Nanobody substitutions against the S1 motif domain of Helicobacter pylori bS1

The site on this S1 motif domain, from small ribosomal subunit protein bS1 of Helicobacter pylori, posed a problem of mixed chemistry. Aromatic rings and prolines lay among acidic and basic side chains, so a binder had to cover nonpolar surface without stranding the charges beside it. All structures and binding outcomes here were computed, and none was measured.

Target sequence: TEPVLGVVRQITPFGIFVKFKGIDGLVHYSEISHKGPVNPEKYYKEGDEVYVKAIAYDEEKRRLSLSIK

Starting nanobody: QVQLQESGGGLVQAGDSLRLSCAASGRTSGIIEMGWFRQAPGKEREFVAGIEWSSGRTHYADFVKGRFTISRDNVKNTVYLQMNSLKPEDTAVYYCAALLETYEGGTWVVLDYWGQGTQVTVSS

Modelled complex:
Amino acid sequence: TEPVLGVVRQITPFGIFVKFKGIDGLVHYSEISHKGPVNPEKYYKEGDEVYVKAIAYDEEKRRLSLSIK
Amino acid sequence: QVQLQESGGGLVQAGDSLRLSCAASGRTSGIIEMGWFRQAPGKEREFVAGIEWSSGRTHYADFVKGRFTISRDNVKNTVYLQMNSLKPEDTAVYYCAALLETYEGGTWVVLDYWGQGTQVTVSS
Repeated sequence: TEPVLGVVRQITPFGIFVKFKGIDGLVHYSEISHKGPVNPEKYYKEGDEVYVKAIAYDEEKRRLSLSIK
Repeated sequence: QVQLQESGGGLVQAGDSLRLSCAASGRTSGIIEMGWFRQAPGKEREFVAGIEWSSGRTHYADFVKGRFTISRDNVKNTVYLQMNSLKPEDTAVYYCAALLETYEGGTWVVLDYWGQGTQVTVSS
């Protein structure tokens, strides 16, 4: 699918939470770079804009699994 | 409201093995992932290994190159890092980290927790 622009809302050691149009999503640290897991705290801050692709939806948490790669 | 306690660090020679443990206590329901980071003097903290709690899926930094293995014990709420073929470059304080999701005030809240660290020193 086409990448969509979202905004970083929370940075954690294991990924970043991104929101667009009222939908929350998690970019796991393994989904940031083709070179493997990265430490998100080194590369992002709250408010950053990022392009993301949805890869799954968690209905229980009402949250998308996202990828930046 | 979660405490992480690392153990298993120490002084060893190059080529030796160590096993680190990190036990989570307190309100431990909702763990999403646990893992290990390390920081050598004068360097930025870096990712070592992580394990997704529900699936058991593991992730490793490139420098690990198969030398370290992360595992978990769901009964003890404990994550382990088996470190084999240790090198002087592995010398660092190793920190356990955990990501949890909890329901507070009518919404889901995500919180991260860190241990105090355990020193690993590898002499040549």

Numbering runs sequentially along each chain and follows no antibody scheme. Every substitution was in the nanobody, and each step was made on, and compared with, the working design, meaning the best one up to that point.

1. With E33Y/L99Q/V110Q, predicted affinity fell sharply. In CDR1, E33 had lain against target F14, H28 and Y29, hydrogen bonding to the latter two. In CDR3, L99 had covered target T12 and F14, while V110 met target F17 and made a backbone hydrogen bond with Q10. The variant could not be placed reliably. Losing the carboxylate and putting polar amides against phenylalanines were both plausible causes.

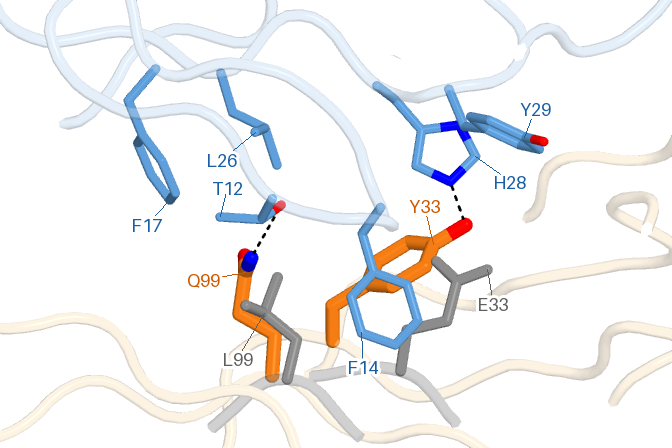
E33Y and L99Q near target T12, F14, F17, H28 and Y29, with old side chains gray, new ones orange and target residues blue. These views use one predicted model apiece and draw its polar contacts as dashes; the discussion ignores those that don't recur across predictions.

2. G35N/L99I/V110I ranked lower. N35 in CDR1 reached target F14, which the glycine had only grazed. However, I99 kept F14 while losing target T12, and I110 kept target F17 while losing the backbone bond with Q10. Both CDR3 positions stayed hydrophobic, which suggested that shape mattered too, although the asparagine may have shared the blame.

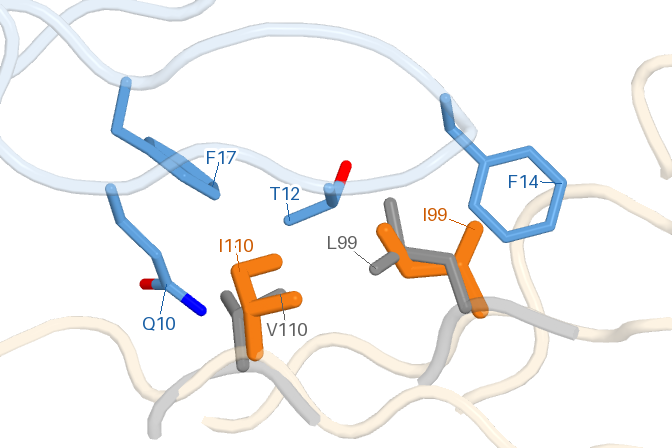
V110I and L99I beside target Q10, T12, F14 and F17.

3. The predicted effect of E104Y/W108L, both in CDR3, was negative. Position 104 had no lasting contact with either side chain, and position 108 traded a glancing approach to target K61 for equally faint ones to R9 and D24. The whole pose shifted, however. Binder E33 let go of target Y29, framework F47 moved from target P37 to F14 and H28, and binder S54 bonded to target D58. The local contacts did not explain this movement.

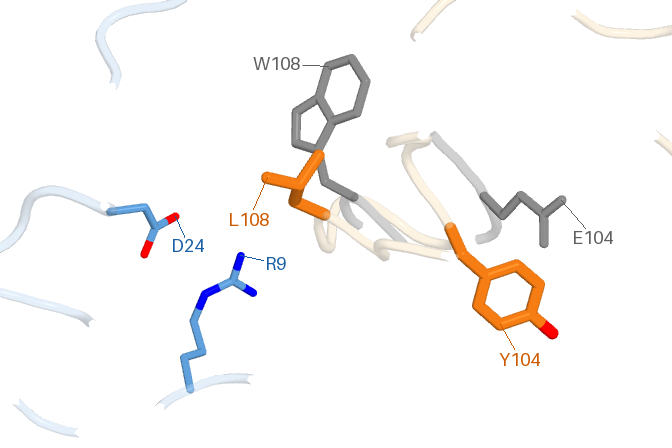
W108L and E104Y with target R9 and D24, the old binder laid onto the new pose.

4. A97L/D112E was expected to reduce affinity. In CDR3, L97 added target P13 to the alanine's contact with F14, and E112 stayed against P13 as the aspartate had. The pose slid as in step 3, again separating binder E33 from target Y29 and binder F47 from target P37. Extra bulk may have displaced the nanobody, though the same shift had arisen without it.

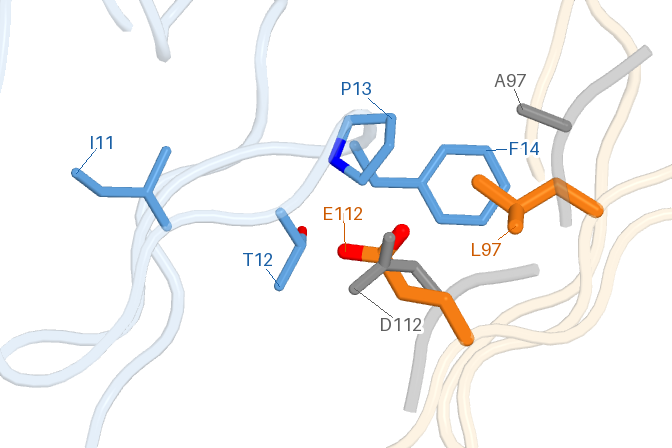
D112E and A97L next to target I11, T12, P13 and F14.

5. E33I/G35P ranked far lower, and no trustworthy complex emerged. Isoleucine could not reproduce the hydrogen bonds from binder E33 to target H28 and Y29. Proline, replacing a glycine at the edge of target F14, may also have distorted the strand that supports CDR1.

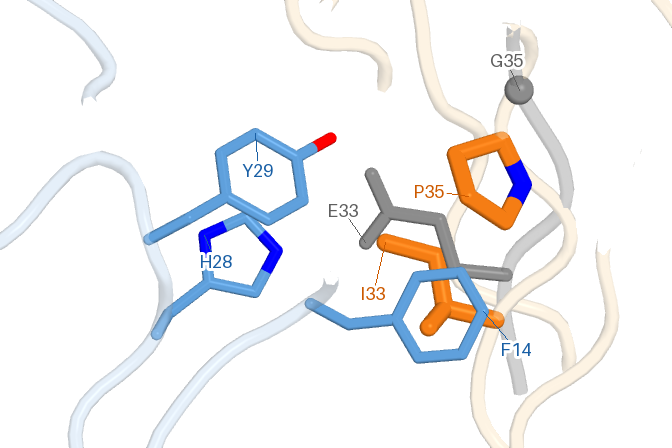
E33I and G35P with target F14, H28 and Y29.

6. Predicted affinity dropped steeply with G35D/G50L/E101D. The glycines, in CDR1 and CDR2, had just brushed target F14 and Y29 respectively, while E101 in CDR3 had formed salt bridges with target K61 and R63. The variant's placement was too uncertain to read contacts from. New side chains at the glycines might have crowded the rings, or the shorter acid might have fallen out of reach, and this step could not distinguish the two.

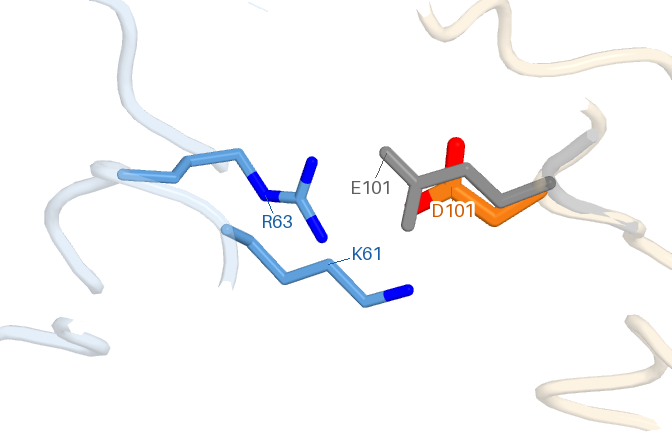
E101D near target K61 and R63, the variant laid onto the earlier design's pose.

7. A98I/E101T, both in CDR3, lowered predicted affinity. I98 remained as marginal to target F14 as the alanine had been. T101 lost the salt bridges to target K61 and R63 and found no replacement, and the pose shifted as in steps 3 and 4. Removing an acid from beside two basic residues was the likelier cause.

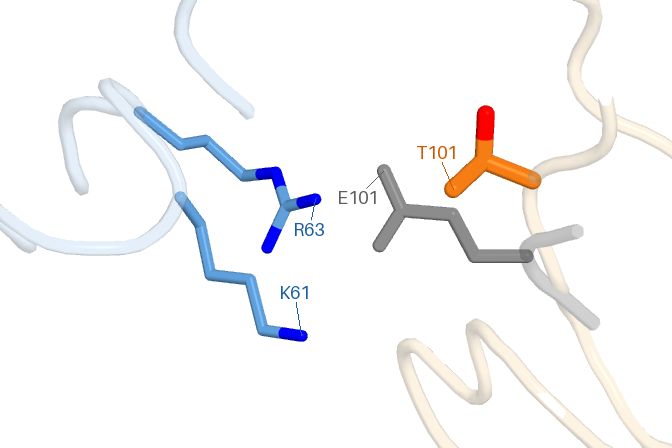
E101T with target K61 and R63.

8. E101D/V110A ranked higher and became the working design. D101 preserved the salt bridges with target K61 and R63, and A110 preserved both the backbone bond with target Q10 and the contact with F17. With the partners unchanged, the contacts did not account for the gain, though smaller side chains may have let CDR3 settle more comfortably. Since aspartate was tolerated here, the glycine substitutions became the main suspects in step 6.

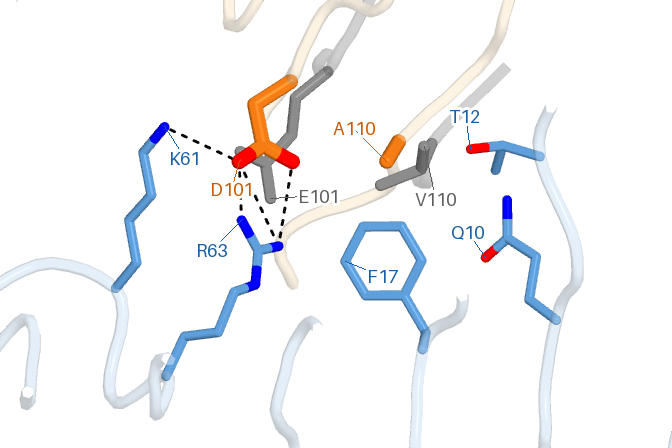
V110A and E101D among target Q10, T12, F17, K61 and R63.

9. Predicted affinity rose with S54N/W108E/D112L, and all were carried forward. The tryptophan had rested on target K61, whereas E108 formed a salt bridge with target R63, lay against F17, D24 and R63, and made backbone hydrogen bonds with R9 and D24. Those gains apparently outweighed the closeness of its charge to D24. L112 covered target F14 as well as P13, a nonpolar patch chemically better suited to leucine than to aspartate. Binder Y103 also gained a hydrogen bond to the backbone of target K61. Position 54 in CDR2 had no persistent contact before or after, and the credit could not be divided.

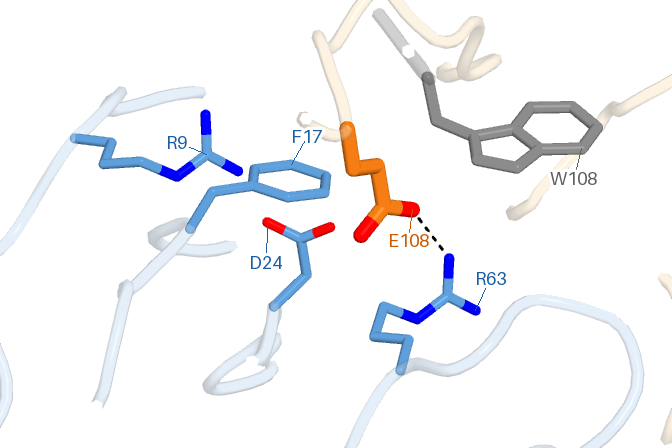
W108E with target R9, F17, D24 and R63, the old binder laid onto the new pose.

10. I32K/A97Y/T107D had a strongly negative predicted effect, leaving no dependable binding mode. I32 in CDR1 had touched target F17, while in CDR3 A97 had touched F14 and T107 had touched R9. An aspartate might have paired with that arginine, but a charge against F17 or a bulky ring against F14 could easily have cancelled any benefit.

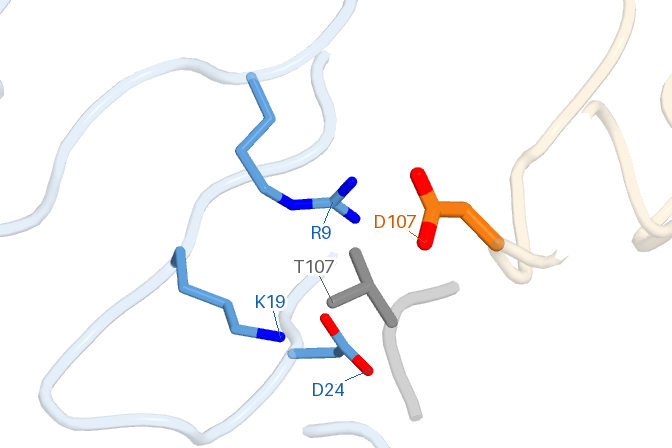
T107D near target R9, K19 and D24, the variant laid onto the earlier design's pose.

11. H59L/E108A ranked below the working design. In CDR2, L59 kept target Y29 but exchanged H28 for S30 and P37. A108 retained its backbone bond and contact with target D24, yet lost R9, F17 and the salt bridge to R63. Relieving the like-charge approach to D24 therefore brought no net benefit, consistent with a useful glutamate, although the missing histidine may also have counted.

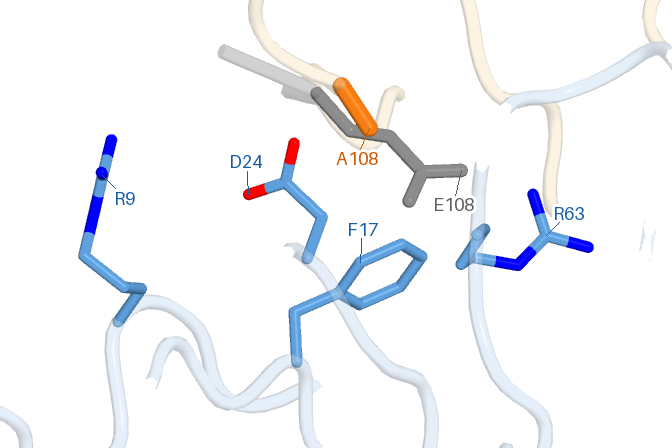
E108A with target R9, F17, D24 and R63.

12. A98Q/V109D, both in CDR3, left predicted affinity essentially unchanged and was not kept. Q98 stayed peripheral to target F14. D109 formed a salt bridge with target R9 and closed against Q10, which the valine had only skimmed. Meanwhile binder E108 lost its contact with target F17 and its backbone bond with D24, and binder E33 no longer lay against target H28. The new ion pair seemed to be offset by these losses.

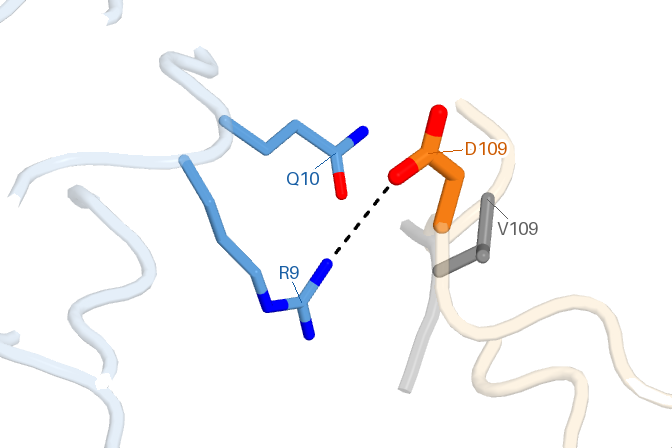
V109D beside target R9 and Q10.

13. E33P/T107N was expected to reduce affinity greatly. P33 still met target F14 but had neither contacts nor hydrogen bonds with H28 and Y29, and N107 largely withdrew from target R9. Binder H59 lost target Y29 and binder F47 lost target P37, and new contacts, including a bond from binder E52 to target S65, did not compensate. Tyrosine, isoleucine and proline at position 33 had now each accompanied a large loss, pointing to the glutamate's importance, though none was tried alone.

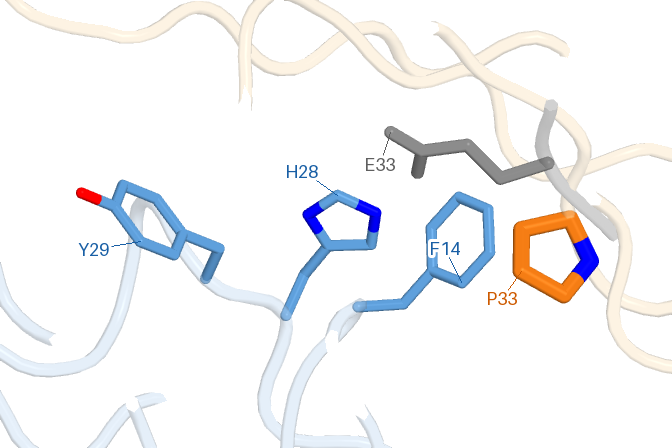
E33P with target F14, H28 and Y29.

14. G35I/H59K/G106E ranked much lower and gave no credible pose. Isoleucine added bulk beside target F14, lysine replaced a ring that had rested against target H28 and Y29, and glutamate brought a charge to a CDR3 position skirting target D24. Crowding, poorer ring contact and repulsion were all possible explanations.

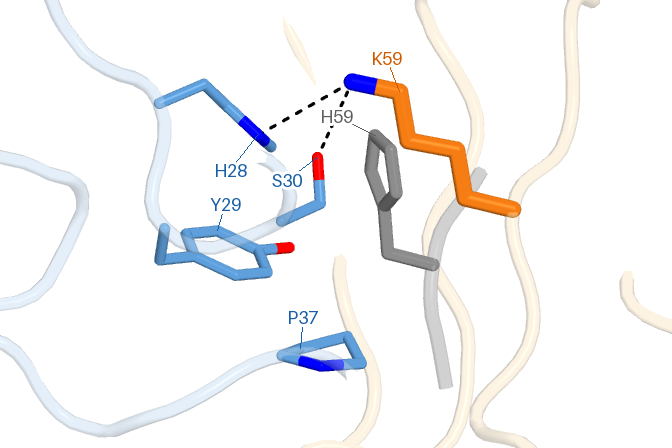
H59K near target H28, Y29, S30 and P37.

15. A large fall in predicted affinity followed G30L/D101P. Position 30 in CDR1 remained on the fringe of target K61, but P101 lost the salt bridges to K61 and R63. Binder E33 and F47 again released target Y29 and P37, although binder H59 gained a hydrogen bond to target S30. Together with step 7, this argued for an acid at 101, and proline may have added strain to the loop.

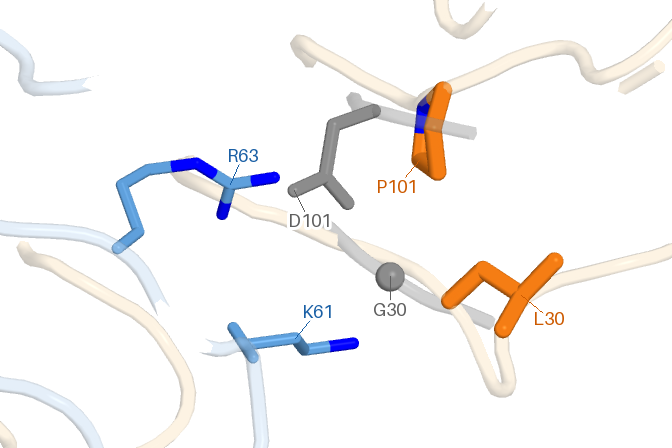
D101P and G30L with target K61 and R63.

16. Y103L/A110P reduced predicted affinity. L103 lost the tyrosine's hydrogen bond to the backbone of target K61. P110 stayed against target F17 but lost Q10, including the backbone bond, perhaps because proline lacks an amide hydrogen and restricts the chain. Nearby, binder E108 came away from target F17 and D24, suggesting that these CDR3 contacts depended on one another.

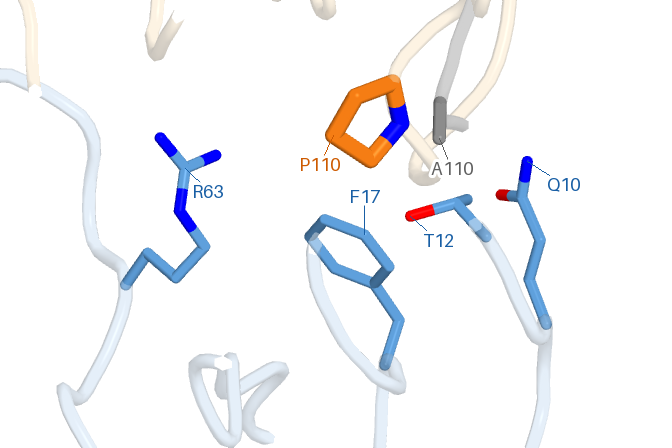
A110P with target Q10, T12, F17 and R63.

17. The predicted effect of G50L/T107R was severely negative, and the complex could not be modelled with confidence. Arginine put a positive charge where the threonine had touched target R9. Leucine replaced the glycine near target Y29, as in step 6. The repeated result hinted at limited room there, though charge repulsion was also plausible.

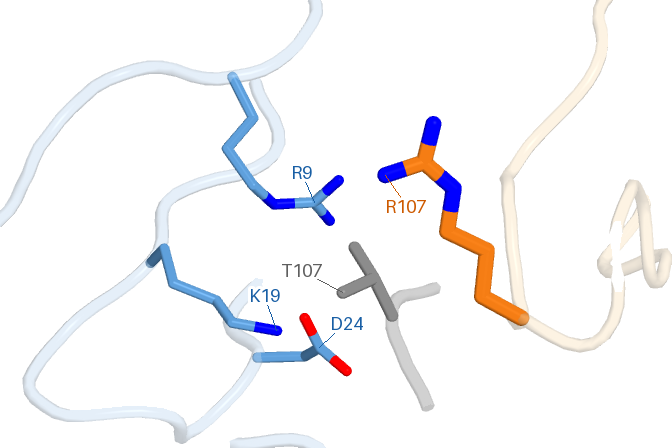
T107R near target R9, K19 and D24, the variant laid onto the earlier design's pose.

18. G30S/I31L was expected to enhance affinity, and it became the working design. Binder S30 only brushed target K61, as the glycine had, and position 31 made no consistent contact with either side chain. The interface offered no explanation, though an effect on the conformation of CDR1 was conceivable.

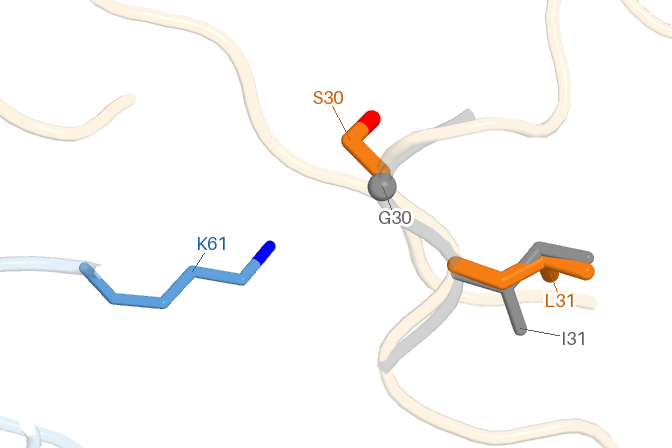
G30S and I31L with target K61.

19. With L99N/G106N, the design ranked far lower. L99 had spanned target T12, F14 and F17, whereas N99 reached only F14. N106 lost the glycine's faint approaches to target K19 and D24. As with glutamine in step 1, a polar amide at 99 probably suited this hydrophobic surface poorly, though replacing a loop glycine may have contributed.

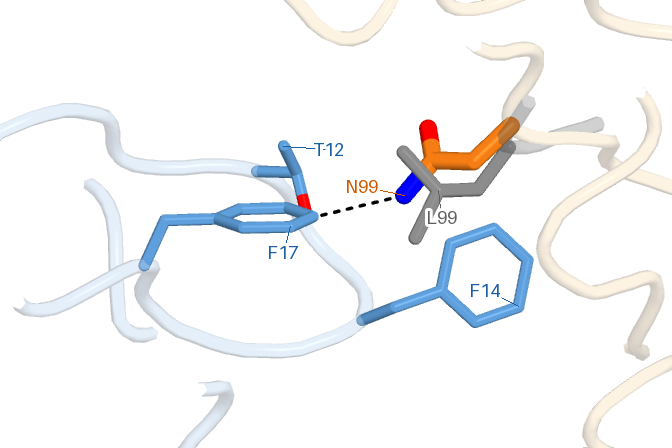
L99N against target T12, F14 and F17.

The best design overall came from step 18 and carried G30S/I31L/S54N/E101D/W108E/V110A/D112L. It ranked far above the starting nanobody, and its interface was predicted with confidence.

Final nanobody: QVQLQESGGGLVQAGDSLRLSCAASGRTSSLIEMGWFRQAPGKEREFVAGIEWNSGRTHYADFVKGRFTISRDNVKNTVYLQMNSLKPEDTAVYYCAALLDTYEGGTEVALLYWGQGTQVTVSS

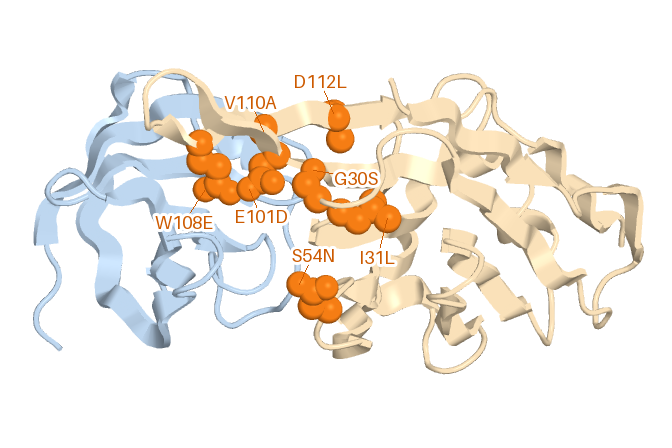
The whole final complex, with the target pale blue, the binder pale orange and side chains that differ from the start as orange spheres.

The predictions favored a nonpolar cover for target P13, F14 and F17, supplied by binder A97, L99, A110 and L112 with framework F37 and W114. Fit seemed to matter more than bulk, with leucine at 99 and small residues at 97 and 110. At target H28 and Y29 they favored the hydrogen-bonding E33, supported by binder F47, E52 and H59.

Around that core, the favored binder offered acids at 101, toward target K61 and R63, and at 108, toward R63. Framework E44 and R45 paired with target K42 and E41, though neither was varied. CDR3 was further held by backbone bonds from positions 108 and 110 to target D24 and Q10, and by hydrogen bonds from Y103 to the backbone of target K61 and from T107 to target K19.

Because substitutions always came in groups, the warnings remain inferences. The predictions disfavored replacing binder E33, removing the acid at 101, putting polar side chains at 99, enlarging the glycines at 35, 50 and 106, and placing proline at contact positions. They also gave no reward for an added salt bridge when established contacts were lost alongside it.